Biochemist: The target is a blue (type 1) copper domain-containing protein from Pseudomonadota, possibly just one domain of it, and the binder is a 69-residue minibinder.

Target: MVKEQKDWGIAGDAKAVRRTITLRMTDDMRFAPNHIEVREGDTVRLRAENRGKVLHEIVIGTKAELDAHAEMMKKHPGMEHDEPYMAHVAAGKTGDIVWHFNRAGSFDFACLIAGHYQAGMTGTITVLPRTK

Starting binder: MTEDERIIEELFRRIKAMSPEEVDRLAARYLPEPEYAEAVRAAWESGDDEEFMRVVVFFYFYVKAMANQ

Folding the sequences together gives this model.
């Protein structure tokens, strides 16, 4: 698989994972925690646990890209897309994103399912610069 | 205030004032997935207005999106 560099990083290798962060998803349209902090250069497993009874998802991106994608979902709610920076998570299941955060900055994650995003099912990611 | 925001505020007030039977009928009418209807009822019962507002926003946009198919 060809890895594509995004503003928020690049698909990571499972062998390079240094840290697992668990994000719980619930049917009141929330992530817990809804803010995470990683360091530039980290390869992280984001483990999304769906503790609800409805389908949820996690998609990483910038605020602008997530907003644009959410507008598409309002118009085309059955549209499927499958990228290494996202996971669809059925009720009671877990899904993983293995991501290499090689760009410092502020980024976001969200459930883009129509209605879920608009209800505020979002979170933030701070990627701290590597100190030397 | 946007038109969506006005409609959502009105839905919040109307649904909050419903009986449990009315909430269940509304949810069943517009949300064919039983798990979504269950989420609406649970938020309505919670007494937590912030949680309930989030679920009303979900309800409005979900129903609107389904109408586009």
């Amino acid at each position: 698989m060809v890895k594509e560099q995004k503003d928020w990083g690049i698909a990571g290798d499972a062998k390079a994972v240094r840290r697992t962060i668990t994000l719980r998803m619930t049917d009141d349209m929330r992530f817990a925690p809804n803010h995470i902090e990683v360091r530039e250069g980290d390869t992280v497993r984001l483990r999304a646990e769906n503790r609800g009874k409805v389908l949820h998802e996690i998609v990483i991106g910038t605020k602008a890209e997530l907003d644009a994608h959410a507008e598409m979902m309002k118009k085309h709610p059955g549209m499927e897309h499958d990228e290494p920076y996202m996971a669809h998570v059925a009720a009671g299941k877990t899904g993983d994103i293995v991501w290499h955060f090689n760009r410092a900055g502020s980024f976001d994650f969200a459930c883009l399912i129509a209605g879920h995003y608009q209800a505020g099912m979002t979170g933030t990611i701070t990627v701290l610069p590597r100190t030397k | 205030m946007t038109e969506d925001e006005r409609i959502i505020e009105e839905l919040f007030r109307r649904i909050k004032a419903m009986s449990p039977e009315e909430v269940d009928r509304l949810a069943a009418r517009y949300l064919p997935e039983p798990e979504y209807a269950e989420a609406v009822r649970a938020a309505w019962e919670s007494g937590d207005d912030e949680e309930f507002m989030r679920v009303v926003v979900f309800f409005y946009f979900y129903v609107k999106a389904m109408a586009n198919q």

What is the site like?

Structural biologist: It spans target residues D27 to R30, K53 to L55, M73 to G78 and I113 to A119, mixing charged and nonpolar surface. Binder helices 3 and 4 face it. All structures and binding effects here are computed, not measured, and may be mistaken.

Biochemist: Take N68W in helix 4, where the binder's asparagine hydrogen-bonds to the backbone of target K74.

Structural biologist: It is predicted to be deleterious. The binder cannot be placed reliably, so I can only suspect a lost hydrogen bond or excess bulk.

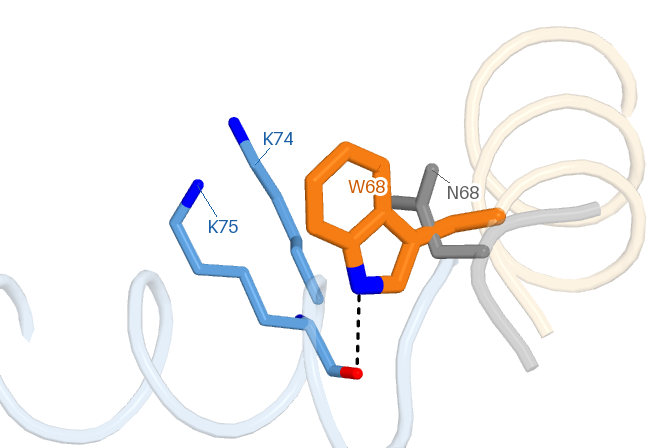
N68W near target K74 and K75, with the old side chain gray, the new one orange and target residues blue. Only one of the repeated predictions is pictured each time, with dashes for its possible hydrogen bonds; the text goes by what most predictions agree on, which may be fewer bonds.

Biochemist: What about E35Y, A39E, F58L and Y62M together? Binder E35 touches target K53, A39 grazes D27, F58 rests on M29, G115 and H116, and Y62 skims A114 and G115.

Structural biologist: Predicted affinity is lower. The pose is uncertain, and no single swap can be blamed.

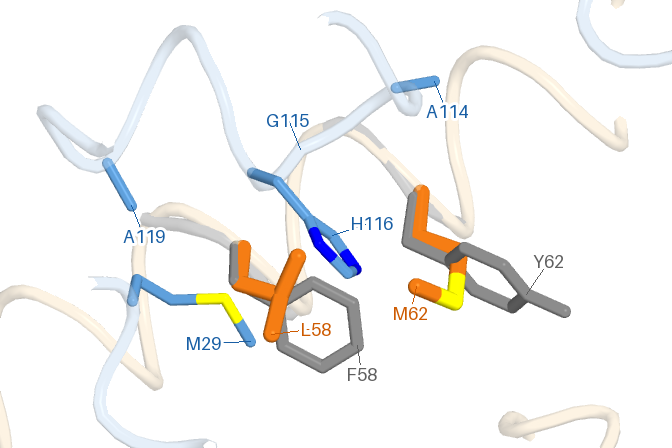
F58L and Y62M overlaid on the earlier pose, near target M29, G115 and H116.

Biochemist: And M66Y, where the methionine lies against target P77?

Structural biologist: That is predicted to be neutral, so the baseline stays. Tyrosine also meets P77, which seems content with either side chain. Binder E38 stops packing against target K53.

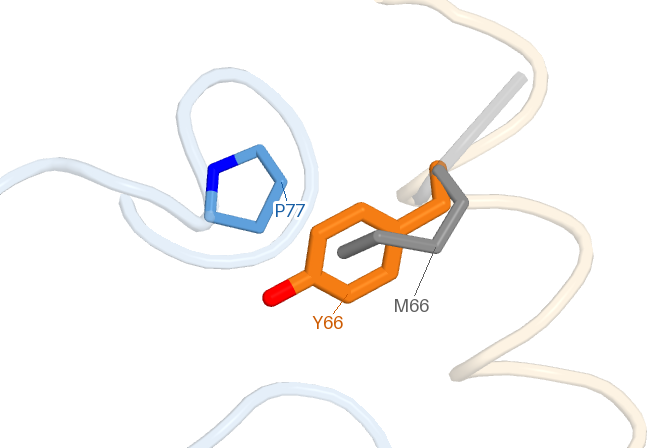
M66Y beside target P77.

Biochemist: Consider Y36I, R54Y, F58L and F61H. Binder Y36 touches target V54 and hydrogen-bonds to H116. R54 binds D28 by a salt bridge and a backbone hydrogen bond, and lies against the like-charged R30. F58 covers M29, G115 and H116, while F61 meets K74 and Q118.

Structural biologist: The set is predicted to be deleterious. No dependable pose emerges, perhaps because so much of the interface changes at once.

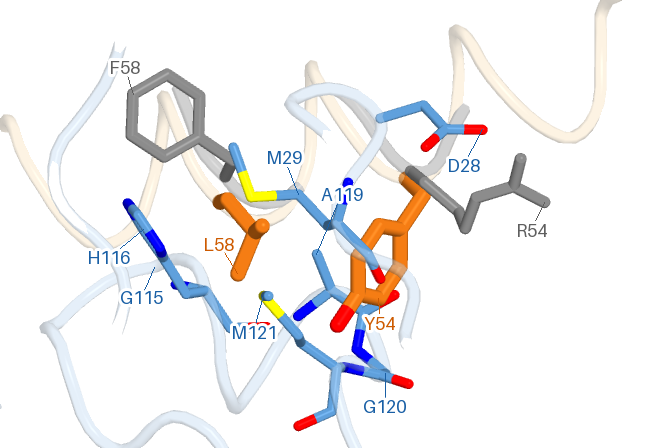
R54Y and F58L overlaid on the earlier pose, near target D28, M29 and H116.

Biochemist: How about E38Q, A39L, R54F and Y62H? Binder E38 and R54 form salt bridges with target K53 and D28, while A39 and Y62 make glancing contacts.

Structural biologist: Predicted affinity is lower, with the placement in doubt. Neither salt bridge can survive these swaps, which may contribute.

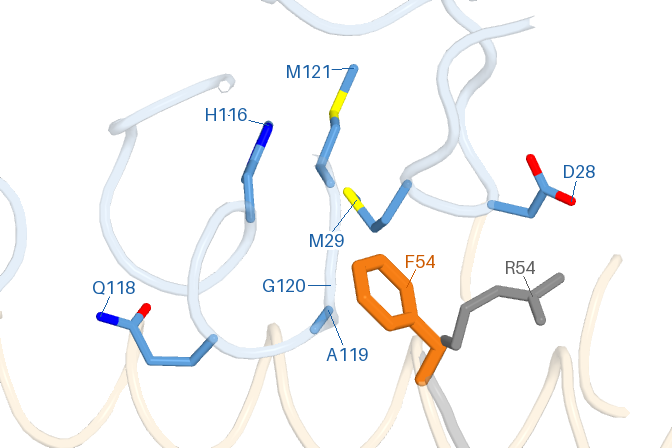
R54F overlaid on the earlier pose, near target D28 and M29.

Biochemist: What does F58M do alone, at the patch of target M29, G115 and H116?

Structural biologist: Predicted affinity is much higher, and this becomes the baseline. Methionine touches the same residues, and binder E38 loses its packing against target K53, so the contacts don't explain the gain. A flexible chain may fit the patch better than a rigid ring.

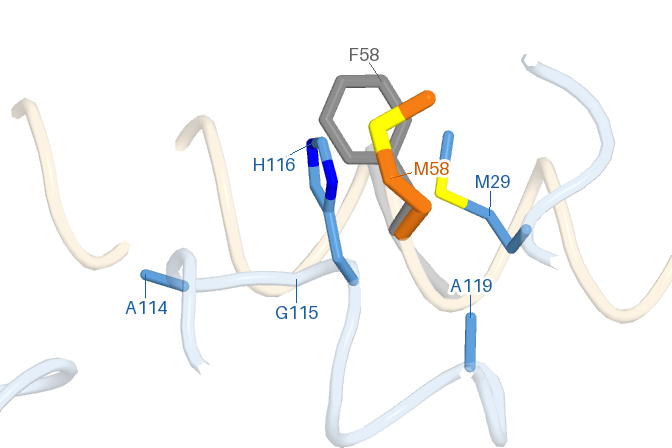
F58M against target M29, G115 and H116.

Biochemist: And E51R? That helix 4 glutamate sits against target D28, another acid.

Structural biologist: It is predicted to be beneficial and joins the baseline. Arginine keeps the contact, probably helping by removing the repulsion.

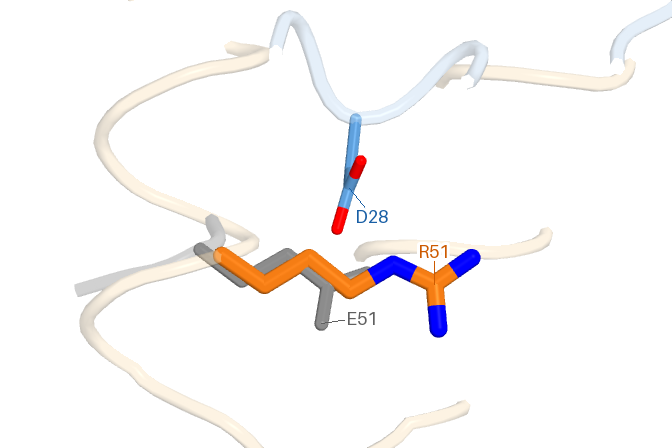
E51R beside target D28.

Biochemist: Take E38N, A39G, A65K and N68D. Binder E38 pairs with target K53, A39 brushes D27, A65 meets K74 and P77, and N68 now just grazes K74 and K75.

Structural biologist: Predicted affinity is much lower, and the pose is unreliable. Lysine beside target K74 or glycine in a helix could hurt, but neither is isolated.

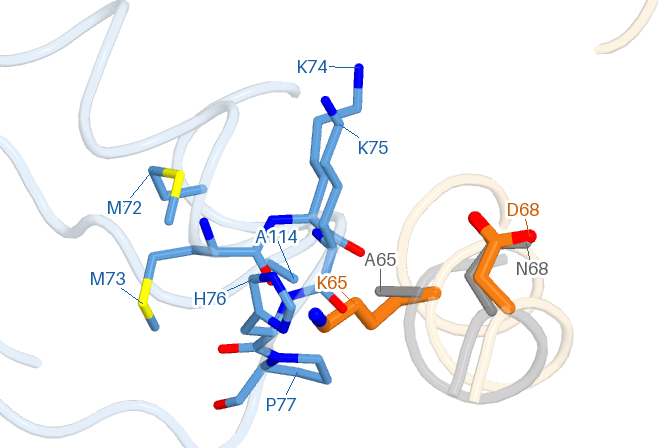
A65K and N68D overlaid on the earlier pose, near target K74, K75 and P77.

Biochemist: What about Y36T? The helix 3 tyrosine lies on target V54 and H116, hydrogen-bonding to the latter.

Structural biologist: This is predicted to be strongly deleterious. Threonine only brushes V54 and loses H116. It has a hydroxyl, but apparently lacks the reach.

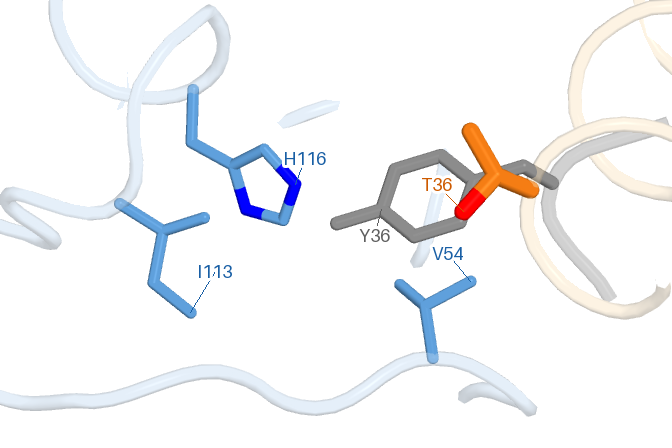
Y36T near target V54 and H116.

Biochemist: And E35D, Y36W, R54E and F61V? Binder E35 touches target K53 and V54, Y36 holds V54 and H116, R54 grips D28, and F61 meets K74 and Q118.

Structural biologist: Predicted affinity falls a long way, with no trustworthy pose. Putting an acid by target D28 and losing the tyrosine hydroxyl are both plausible causes.

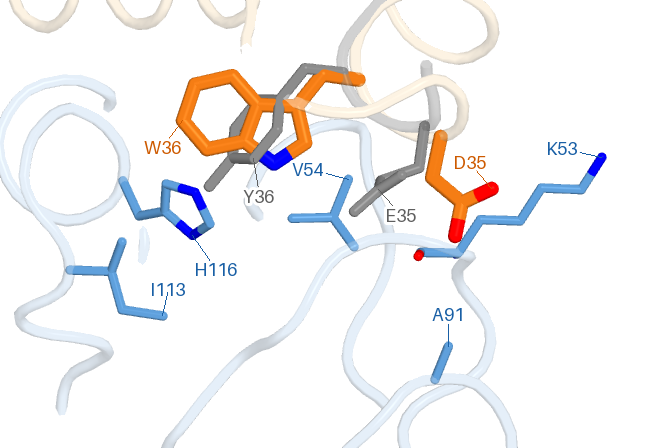
Y36W and E35D overlaid on the earlier pose, near target K53, V54 and H116.

Biochemist: How does M58K fare? In this baseline the methionine contacts target M29 and G115.

Structural biologist: It is predicted to be strongly deleterious. The placement is uncertain, but lysine is similarly long and flexible, so burying its charge is the likely problem.

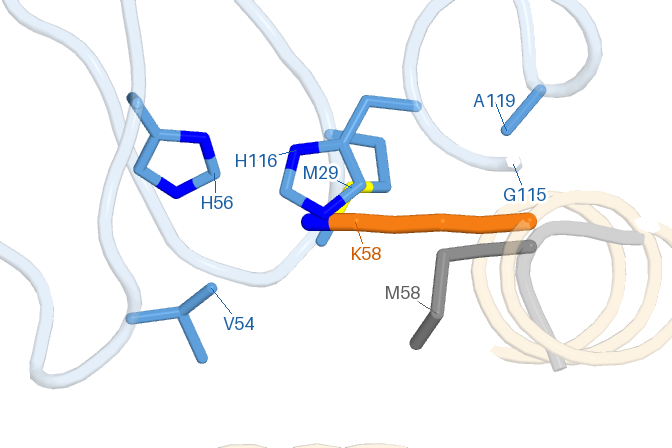
M58K overlaid on the earlier pose, near target M29, G115 and H116.

Biochemist: Consider E35M, A39E, A65Q and Q69R. Binder E35 meets target K53 and V54, A39 skims D27, A65 touches K74 and P77, and Q69, just past helix 4, touches P77.

Structural biologist: Predicted affinity is much lower. Without a credible pose, crowding at 65 or repulsion between binder E39 and target D27 remains conjecture.

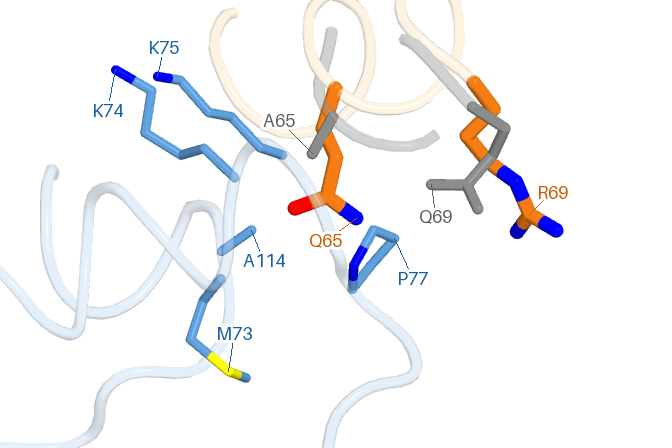
A65Q and Q69R near target K74 and P77.

Biochemist: What about L26F, A27L, V55L and V57T? Binder L26 and A27, in helix 2, have no lasting target contact. V55 grazes target D27 and D28, and V57 rests on Q118 and A119.

Structural biologist: Together they are predicted to be beneficial, and all enter the baseline. Binder L55 reaches target D28 and M29, T57 keeps the valine's partners, and F26 and L27 stay off the interface. Binder R51 gains a salt bridge to D28 and R54 reaches A119, while E35 leaves V54. Closer packing may help, but the credit belongs to the set.

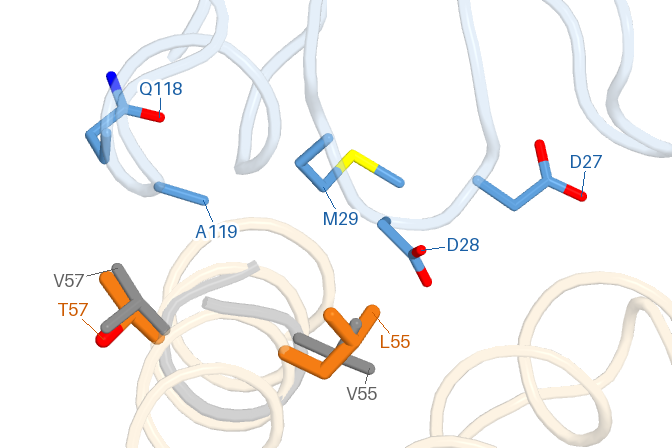
V57T and V55L near target D28, M29, Q118 and A119.

Biochemist: And R51Y, replacing the arginine now salt-bridged to target D28?

Structural biologist: Predicted affinity is about the same, so arginine stays. Tyrosine touches D28 without the bridge, suggesting that the earlier gain came mostly from removing the acid.

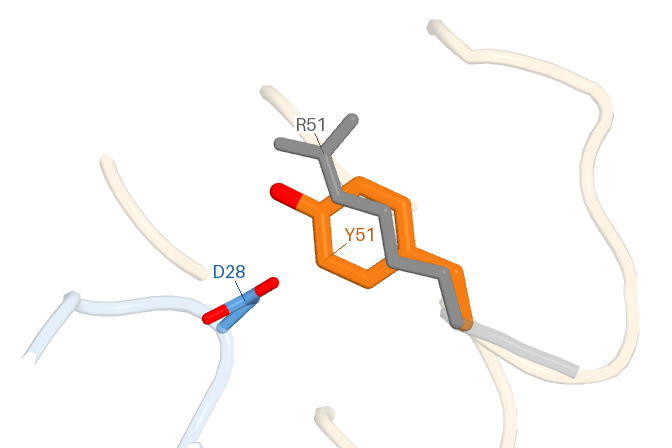
R51Y beside target D28.

Biochemist: Take R54M. This arginine hydrogen-bonds to the backbone of target D28 and touches M29, A119 and the like-charged R30.

Structural biologist: The swap is predicted to be strongly deleterious, and the pose becomes doubtful. Methionine cannot supply that hydrogen bond, which probably outweighs any relief of repulsion.

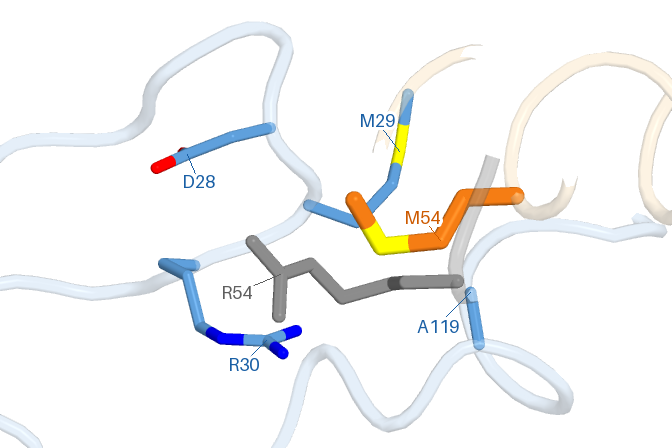
R54M near target D28, M29, R30 and A119.

Biochemist: How about A39P, L55I, N68F and Q69N? Binder A39 brushes target D27, L55 meets D28 and M29, N68 hydrogen-bonds to the K74 backbone, and Q69 touches P77.

Structural biologist: Predicted affinity is lower. Binder P39 settles against target D27, but I55 loses M29, F68 and N69 make no lasting contact, and E35 shifts from K53 to V54. Those losses, or proline straining helix 3, could be responsible.

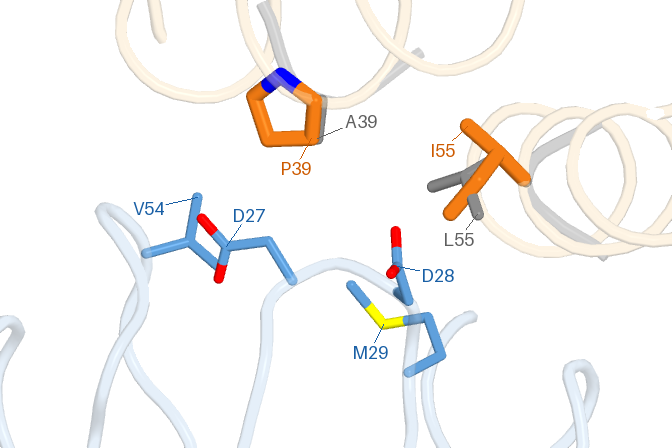
L55I and A39P near target D27, D28 and M29.

Biochemist: And R51K, again at the salt bridge to target D28?

Structural biologist: It is predicted to be neutral, leaving the baseline unchanged. Lysine only skims D28, and binder R54 takes up the bridge, which may compensate.

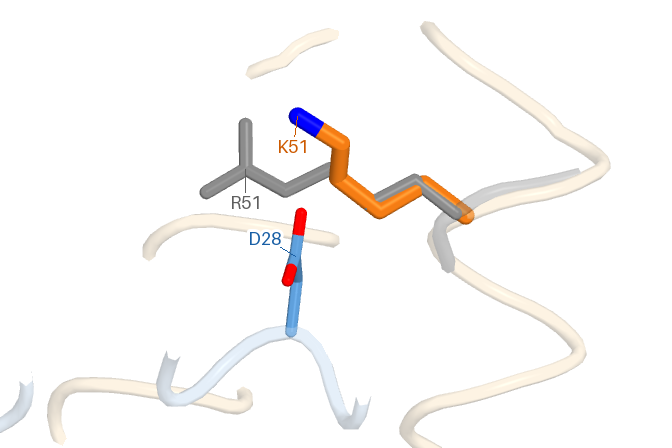
R51K beside target D28.

Biochemist: What does M58V do? The methionine here spans target M29, G115 and H116.

Structural biologist: Predicted affinity is much lower. Valine keeps only M29 and seems too short for the patch. Binder F61 picks up target G115, but R54 loses A119, L55 loses M29 and A65 loses K74.

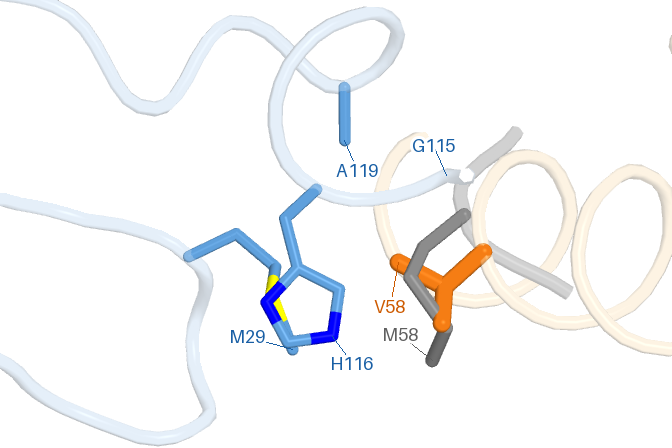
M58V near target M29, G115 and H116.

Biochemist: And E38W, where the helix 3 glutamate forms a salt bridge with target K53?

Structural biologist: That is predicted to be neutral, so glutamate stays. Tryptophan lies against K53, and binder E35 regains target V54. Packing may substitute for the charge pair.

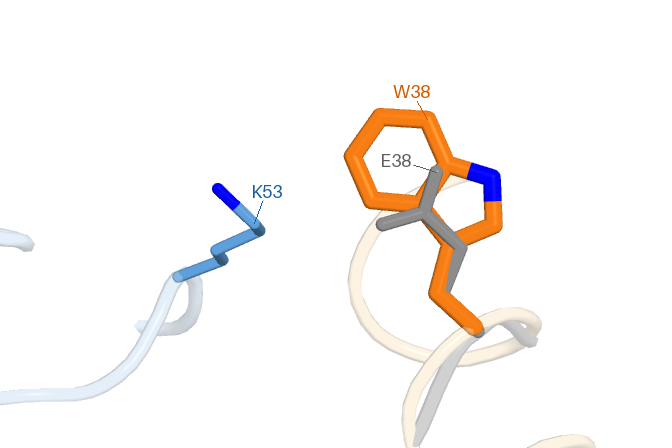
E38W beside target K53.

Biochemist: Which design is best overall?

Structural biologist: The one carrying F58M, E51R, L26F, A27L, V55L and V57T. Its predicted affinity is much higher than the starting binder's, and its interface is confidently modelled.

Final binder: MTEDERIIEELFRRIKAMSPEEVDRFLARYLPEPEYAEAVRAAWESGDDERFMRLVTMFYFYVKAMANQ

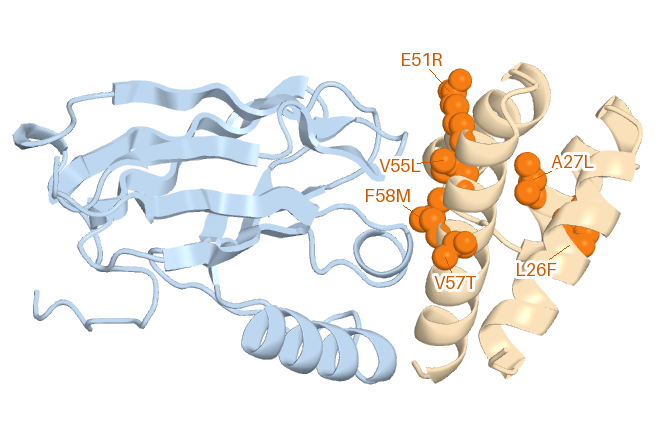
The final complex, with the target pale blue, the binder pale orange and side chains that differ from the start as orange spheres.

Biochemist: So what does this target want from a binder?

Structural biologist: The predictions favor an interface built on binder positions 36, 54 and 58. Tyrosine at 36 reaches target V54 and hydrogen-bonds to H116, arginine at 54 binds the D28 backbone, and methionine at 58 fits over M29, G115 and H116. They disfavor a short side chain at 36, methionine at 54, and a short, charged or rigid aromatic one at 58.

Beside target D28, they favor avoiding an acid at binder 51, where arginine, lysine and tyrosine do about equally well. Binder L55 and T57 are supported only as part of a set, and the contributions of F61 and A65 are never isolated. Toward the edges, 38 accepts tryptophan and 66 accepts tyrosine, while at 68 the predictions prefer asparagine to a bulky tryptophan.